Side-chain replacements in a nanobody designed against a MerR-type protein

The target was a bacterial HTH merR-type domain-containing protein, possibly a single domain of it. Its site was mostly helical, with hydrophobic side chains among polar and charged ones, and also included loop residues.

Target sequence: MLIGELAKTTGLSKDTIRFYEKMGLIDADERQAGTRTYKEFSPLMVERLMMITQGKSLGFTLNEIKYLIQAWGNDIMPTDEKIRVIDSKLEEISEKIQQLEQIKIYLTAKRNGIIGKADIVSG

Starting nanobody (VHH) sequence: QLQLVESGGGLVQAGGSLRLSCTASGSDLNMGWFRQGPGKEREFVAYINWDGGTAYYADSVKGRFTISRDNAKNTLYLQMNSLKSEDTAVYYCAAQRLFSFDRRVWGKGTRVTVSS

Structure prediction before any mutation:
Amino acid sequence: MLIGELAKTTGLSKDTIRFYEKMGLIDADERQAGTRTYKEFSPLMVERLMMITQGKSLGFTLNEIKYLIQAWGNDIMPTDEKIRVIDSKLEEISEKIQQLEQIKIYLTAKRNGIIGKADIVSG
Amino acid sequence: QLQLVESGGGLVQAGGSLRLSCTASGSDLNMGWFRQGPGKEREFVAYINWDGGTAYYADSVKGRFTISRDNAKNTLYLQMNSLKSEDTAVYYCAAQRLFSFDRRVWGKGTRVTVSS
């Protein structure tokens, strides 16, 4: 697949795809057409790009995703290390949930203060 | 182990329709279809996220093929309309576990032959 087709298929910009290739997250072959070179991507790169998108949605950084694809995805990572990766991410998520609960408490109190003020004025 | 079983392949006249199915032995999967025509490399056909909210298609099949899924049945579908001789291939179901970096699993494939 050429980069234009890959971008159209995945909904990612060509710049994003080029950046991912530069980082080593996806691979291309260089091909020759007359005096010009171009890059050709395996159709399997569609799935790889969607895996990267999914990893980002889980809160992994691109560098973390690269490591996970290289170690976990190639069945090199031991089971206990896989567990540690998941446990670390779960801890990060738990901290975020706690922060969001504090924000919810704060906003609820602000809302209730507005309602109470409105009741006094109207009543 | 995750297993995938494709069905629905067969012989069909050009302009006709077929519906492929792929039943998975597990849930929470990103799933897709690839195909390999005679003397050709395997190519991407369509892909759908685990929740069925986002679907992706190769240019060659856009507007003719529809990927969908029934998560209650762990089944992926490919509705193929307006079939052309160029669509003749073995169609492979592929799946990857949700929120996992595990390697993709392939089905054994189902043959689709489009006659003129």

Residues were numbered sequentially along each chain, not by an antibody scheme. All structures and effects were computed predictions, and nothing was measured in a laboratory. Each mutant was made from and compared with the reference, the best design up to that point.

Predicted engagement of the target by the Y56F mutant waned sharply. Binder Y56 had rested against target T9, T10 and M50, and without its hydroxyl no reliable binding pose emerged. The tyrosine had shown no hydrogen bond to the target, so its contacts did not explain the loss.

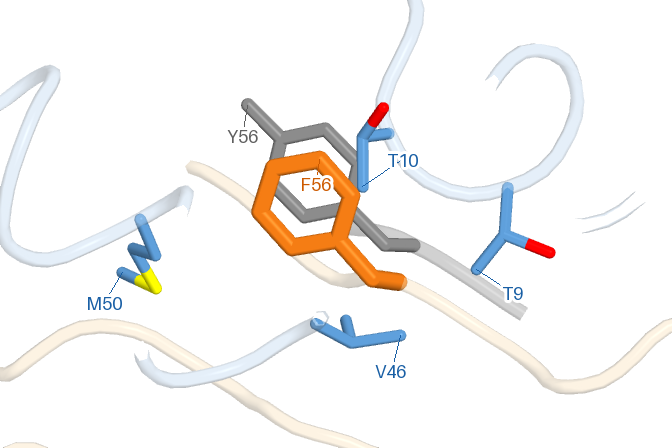
Y56F beside target T9, T10, V46 and M50, with the old side chain in gray, the new one in orange and target residues in blue. Here and below, any dashes link polar atoms that lie close in one sampled model; the text goes by what most predictions agree on, which may be fewer bonds.

D102E was modeled next, and it appeared to impair binding. Binder D102 had formed a hydrogen bond with target W72, whereas the mutant could not be placed with confidence. The charge was unchanged, suggesting that the acid fitted less well on a longer side chain.

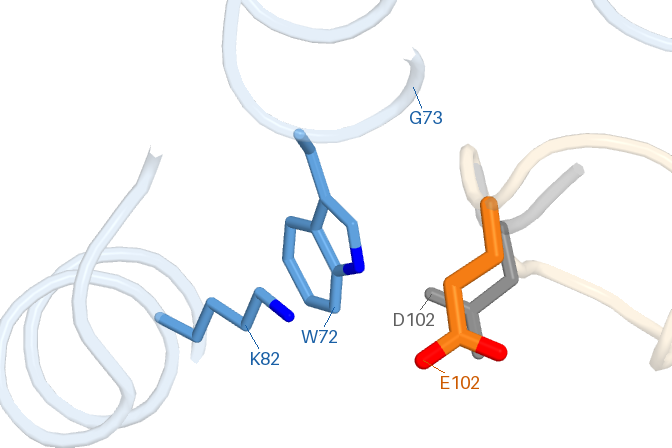
D102E with target W72, G73 and K82.

With D102N, the binder was predicted to grip the target about as well as before. N102 gave up the bond to target W72 but touched G73 and hydrogen-bonded to N74. Binder R103 traded its bonds to target G73 and N74 for a salt bridge with D75. Gains and losses seemed to cancel, and the replacement was not kept.

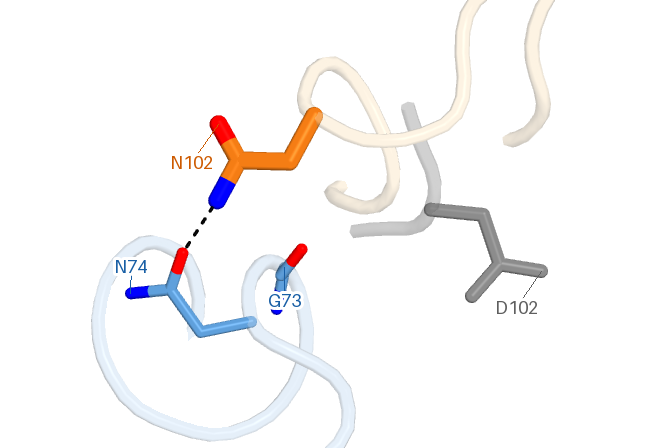
D102N with target G73 and N74, the old binder superimposed on the new pose.

Computed engagement by the D102Y mutant was essentially unchanged. The tyrosine hydrogen-bonded to target R48 and lay against I69 and N74, but binder F101 lost contact with target L68 and W72, which may have offset the gain.

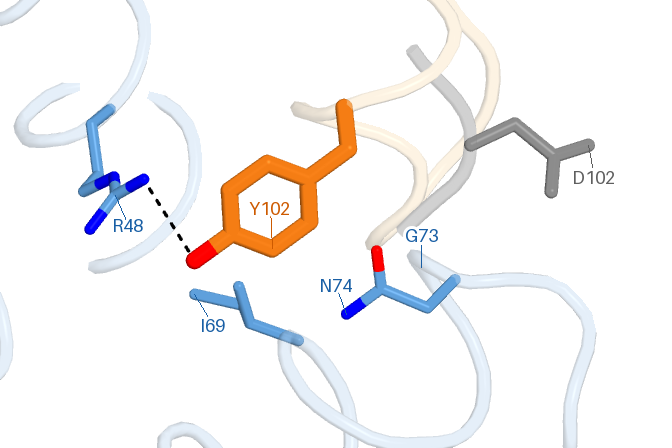
D102Y with target R48, I69, G73 and N74, the old binder superimposed on the new pose.

When F99D was modeled, it appeared to impair binding severely. Binder F99 had packed against target Q54 and L58, and the mutant had no dependable pose. A small charged group was probably a poor substitute for a hydrophobic one beside leucine.

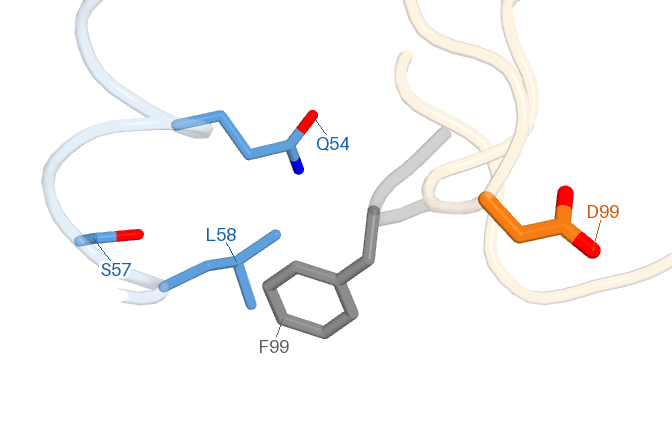
F99D superimposed on the earlier pose, with target Q54, S57 and L58.

With F101M, the predicted grip on the target was far worse. Binder F101 had occupied a hydrophobic patch formed by target M51, G55, F60, L68 and W72. Methionine yielded no convincing complex, perhaps because a flexible chain could not reproduce the ring's broad face.

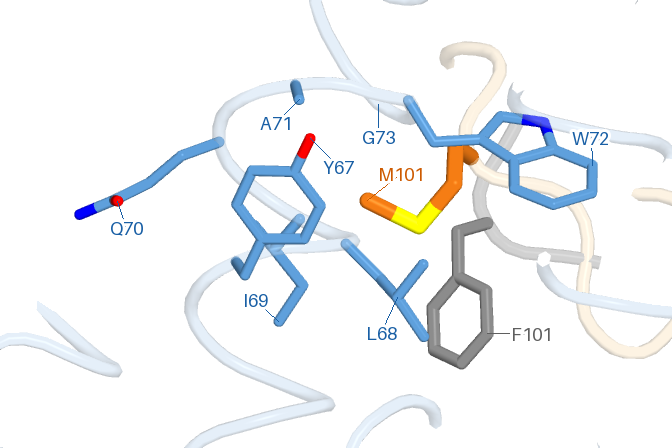
F101M superimposed on the earlier pose, with target residues Y67 through G73.

Predicted engagement by the F101P mutant waned, and its placement was uncertain. Proline removed the aromatic ring from the same patch and restricted the backbone, either of which could have disturbed the binder's CDR3 loop.

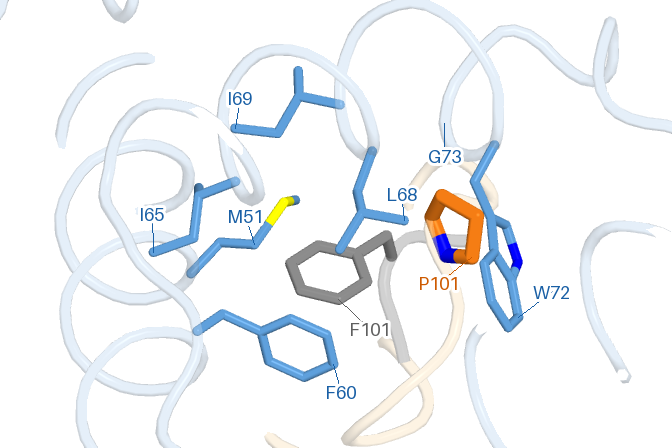
F101P superimposed on the earlier pose, with target residues including M51, F60, L68 and W72.

Modeling R104Q suggested that it impaired binding. Binder R104 had lain along target L44 and E47 and formed a salt bridge with the latter. Neutral glutamine could not supply that charge pair, a plausible reason why no clear pose was found.

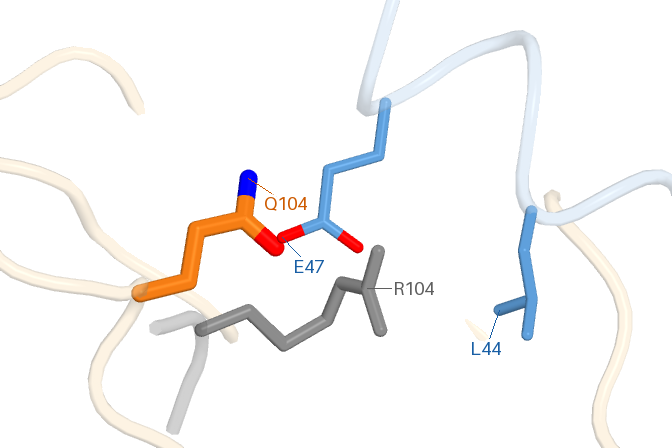
R104Q with target L44 and E47.

With N30T, the binder was expected to grip the target far worse. Binder N30 had hydrogen-bonded to target Q54, and the mutant could not be positioned reliably. The shorter, branched threonine may have failed to reach that partner.

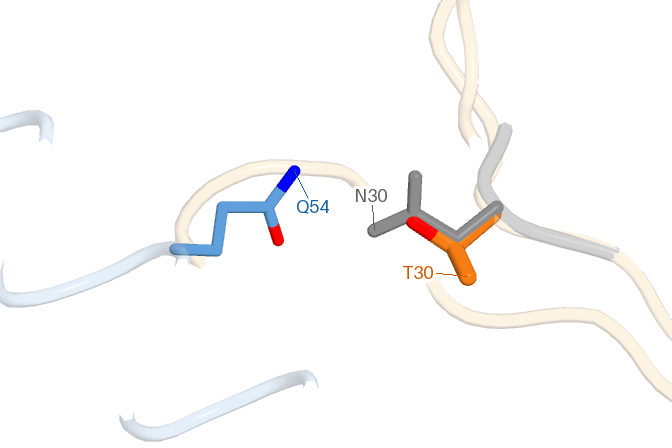
N30T superimposed on the earlier pose, with target Q54.

Computed engagement by the F101L mutant fell steeply, leaving no trustworthy pose. Leucine was hydrophobic but smaller than phenylalanine and not flat, which suggested that the patch around target M51 and L68 called for more than nonpolar character.

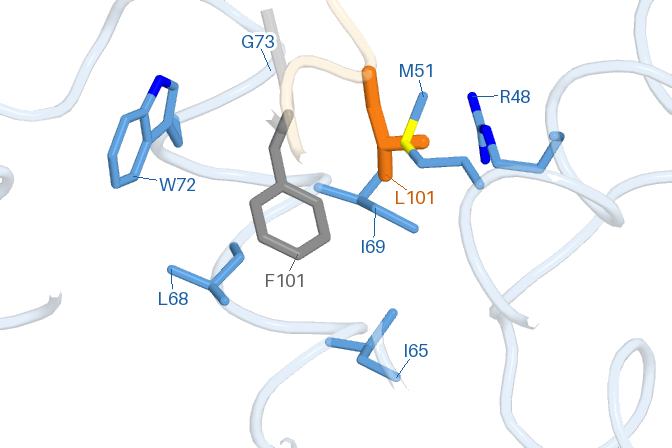
F101L superimposed on the earlier pose, with target residues including M51, L68, I69 and W72.

Y56I was modeled next, and it appeared to enhance binding. Of the tyrosine's target partners T9, T10 and M50, isoleucine kept only M50, and binder R103 lost its hydrogen bond to target N74. These contacts did not explain the gain, although isoleucine showed that a hydroxyl was not required here. The Y56I mutant became the reference.

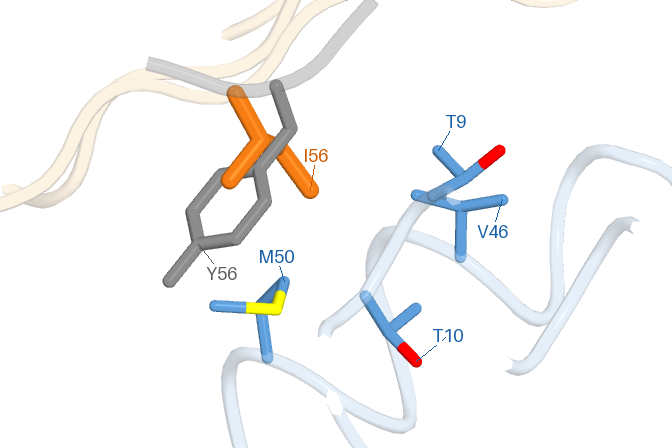
Y56I with target T9, T10, V46 and M50.

With F101K, the binder was predicted to grip the target worse. In the new reference, binder F101 sat against target R48, M51 and I69. The mutant adopted a different pose, in which lysine touched target L44 instead, possibly because its charge suited neither the hydrophobic patch nor the positive R48.

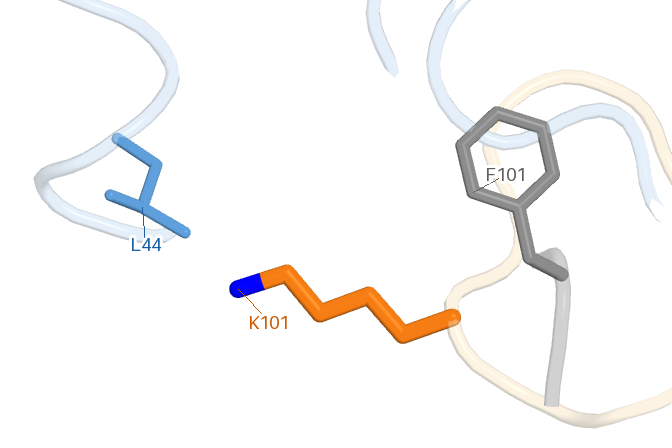
F101K with target L44, the old binder superimposed on the new pose.

Predicted engagement by the N49F mutant intensified. Binder N49 had only grazed target Q54, whereas phenylalanine lay against both M50 and Q54. The larger ring probably buried enough surface to outweigh the loss of a hydrogen bond from binder R104 to the backbone of target L44. Y56I+N49F became the reference.

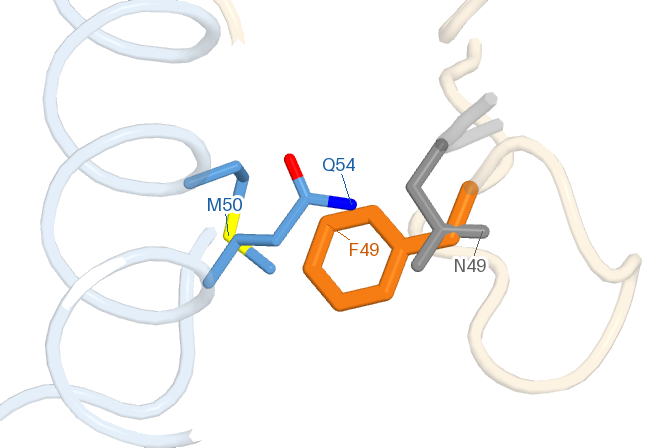
N49F with target M50 and Q54.

In the model, W50A appeared to impair binding greatly, and the mutant had no well-defined placement. Binder W50 had made only marginal contact with target Q54, too little to explain the result. The tryptophan may instead have supported the binder's own structure.

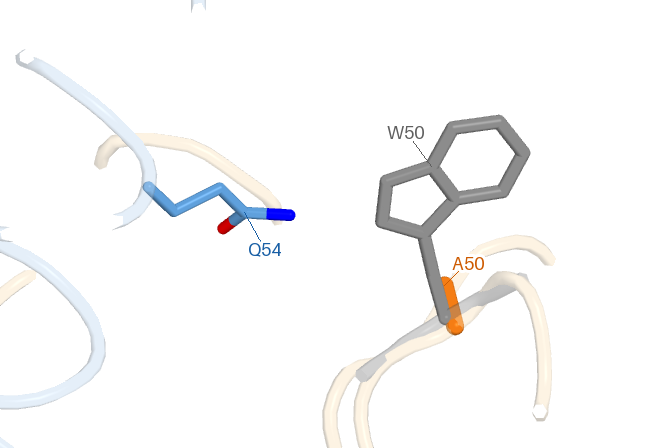
W50A with target Q54.

With R104F, the computed grip was far worse. Arginine had still met target L44 and paired with E47, but phenylalanine gave no credible complex. A bulky ring apparently could not make up for the missing salt bridge.

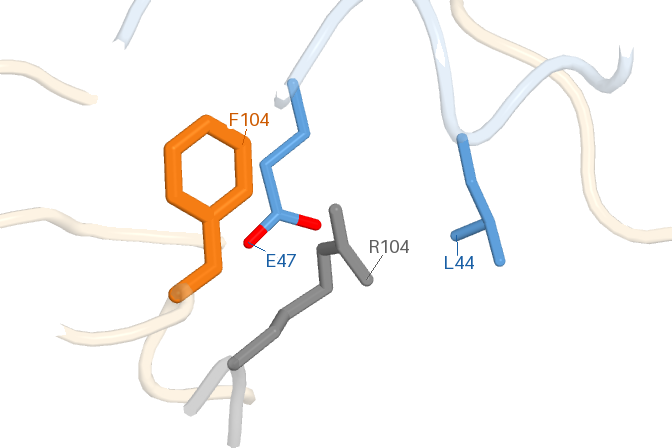
R104F with target L44 and E47.

Predicted engagement by the F99M mutant stayed about the same. In this reference, binder F99 merely brushed target M51, while methionine reached L58 and F60. The position seemed to tolerate a second hydrophobic side chain, but the new contacts brought no clear advantage, and F99 was retained.

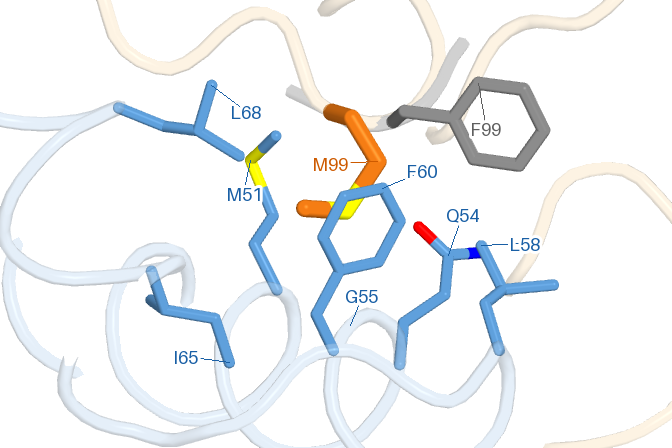
F99M with target residues including M51, L58 and F60.

When R104I was modeled, it appeared to impair binding severely, and no reliable pose remained. Isoleucine might have suited target L44, but like glutamine and phenylalanine it offered E47 no positive charge, the likely common cause of these losses.

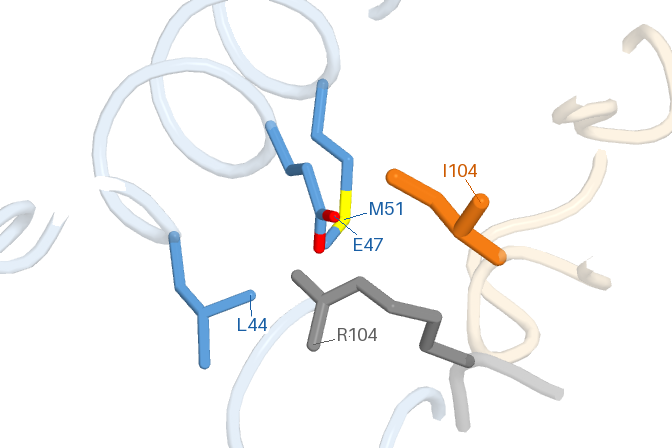
R104I with target L44, E47 and M51.

With S100G, the binder was expected to grip the target about equally well. Serine and glycine both scarcely reached target M51, suggesting that this side chain contributed little. The reference kept S100.

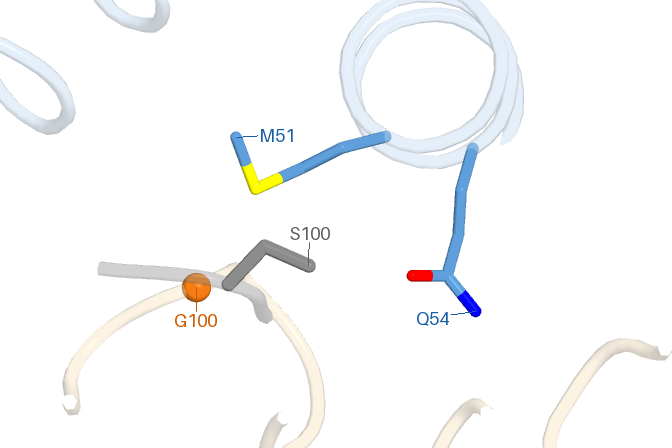
S100G with target M51 and Q54.

When D102N was made on Y56I+N49F, predicted engagement intensified. Here binder D102 had no consistent target partner, whereas asparagine hydrogen-bonded to target R48 and N74, and binder R103 gained a bond to the backbone of target W72. The same replacement had been neutral in the starting design, perhaps because there it cost existing bonds. This time it was kept.

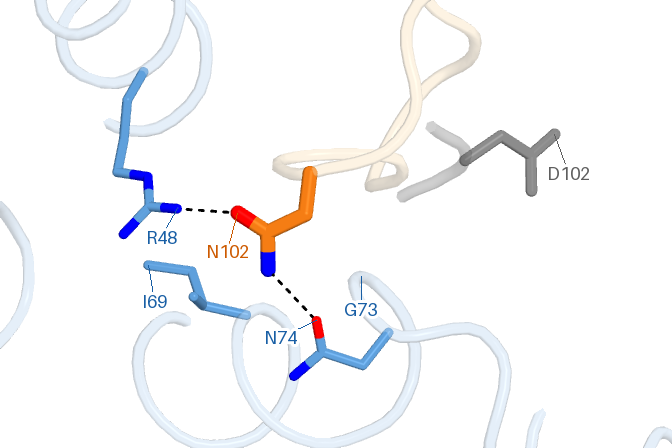
D102N with target R48, I69, G73 and N74, the old binder superimposed on the new pose.

The best design overall was Y56I+N49F+D102N. It was predicted to bind far better than the starting nanobody, with moderate confidence in the modeled interface.

Final sequence: QLQLVESGGGLVQAGGSLRLSCTASGSDLNMGWFRQGPGKEREFVAYIFWDGGTAIYADSVKGRFTISRDNAKNTLYLQMNSLKSEDTAVYYCAAQRLFSFNRRVWGKGTRVTVSS

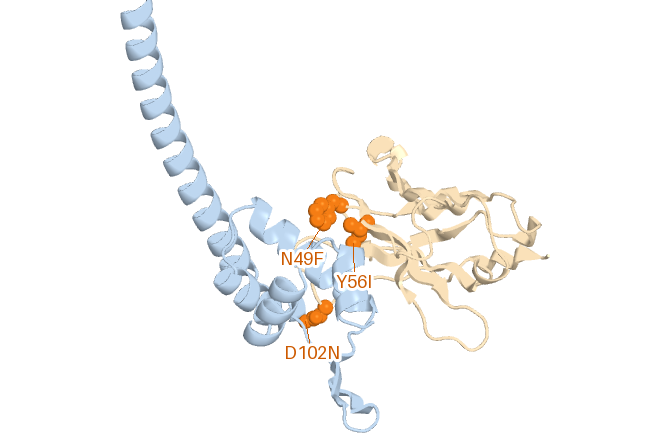
The whole final complex, with the target in pale blue, the binder in pale orange and the side chains of Y56I+N49F+D102N as orange spheres.

Overall, the predictions favored a hydrophobic center flanked by polar partners. Binder F101, finally against target M51, L68 and I69, outperformed methionine, leucine, proline and lysine. Position 99 accepted phenylalanine or methionine but not aspartate. Beside target M50, phenylalanine was preferred at binder position 49 and isoleucine at 56. The favored polar residues were binder R104 for its salt bridge to target E47, N30 for its bond to target Q54 and, once Y56I+N49F was present, N102 for its bonds to target R48 and N74. The models argued against an uncharged residue at binder position 104, glutamate at 102, threonine at 30, phenylalanine at 56 and trimming W50 to alanine.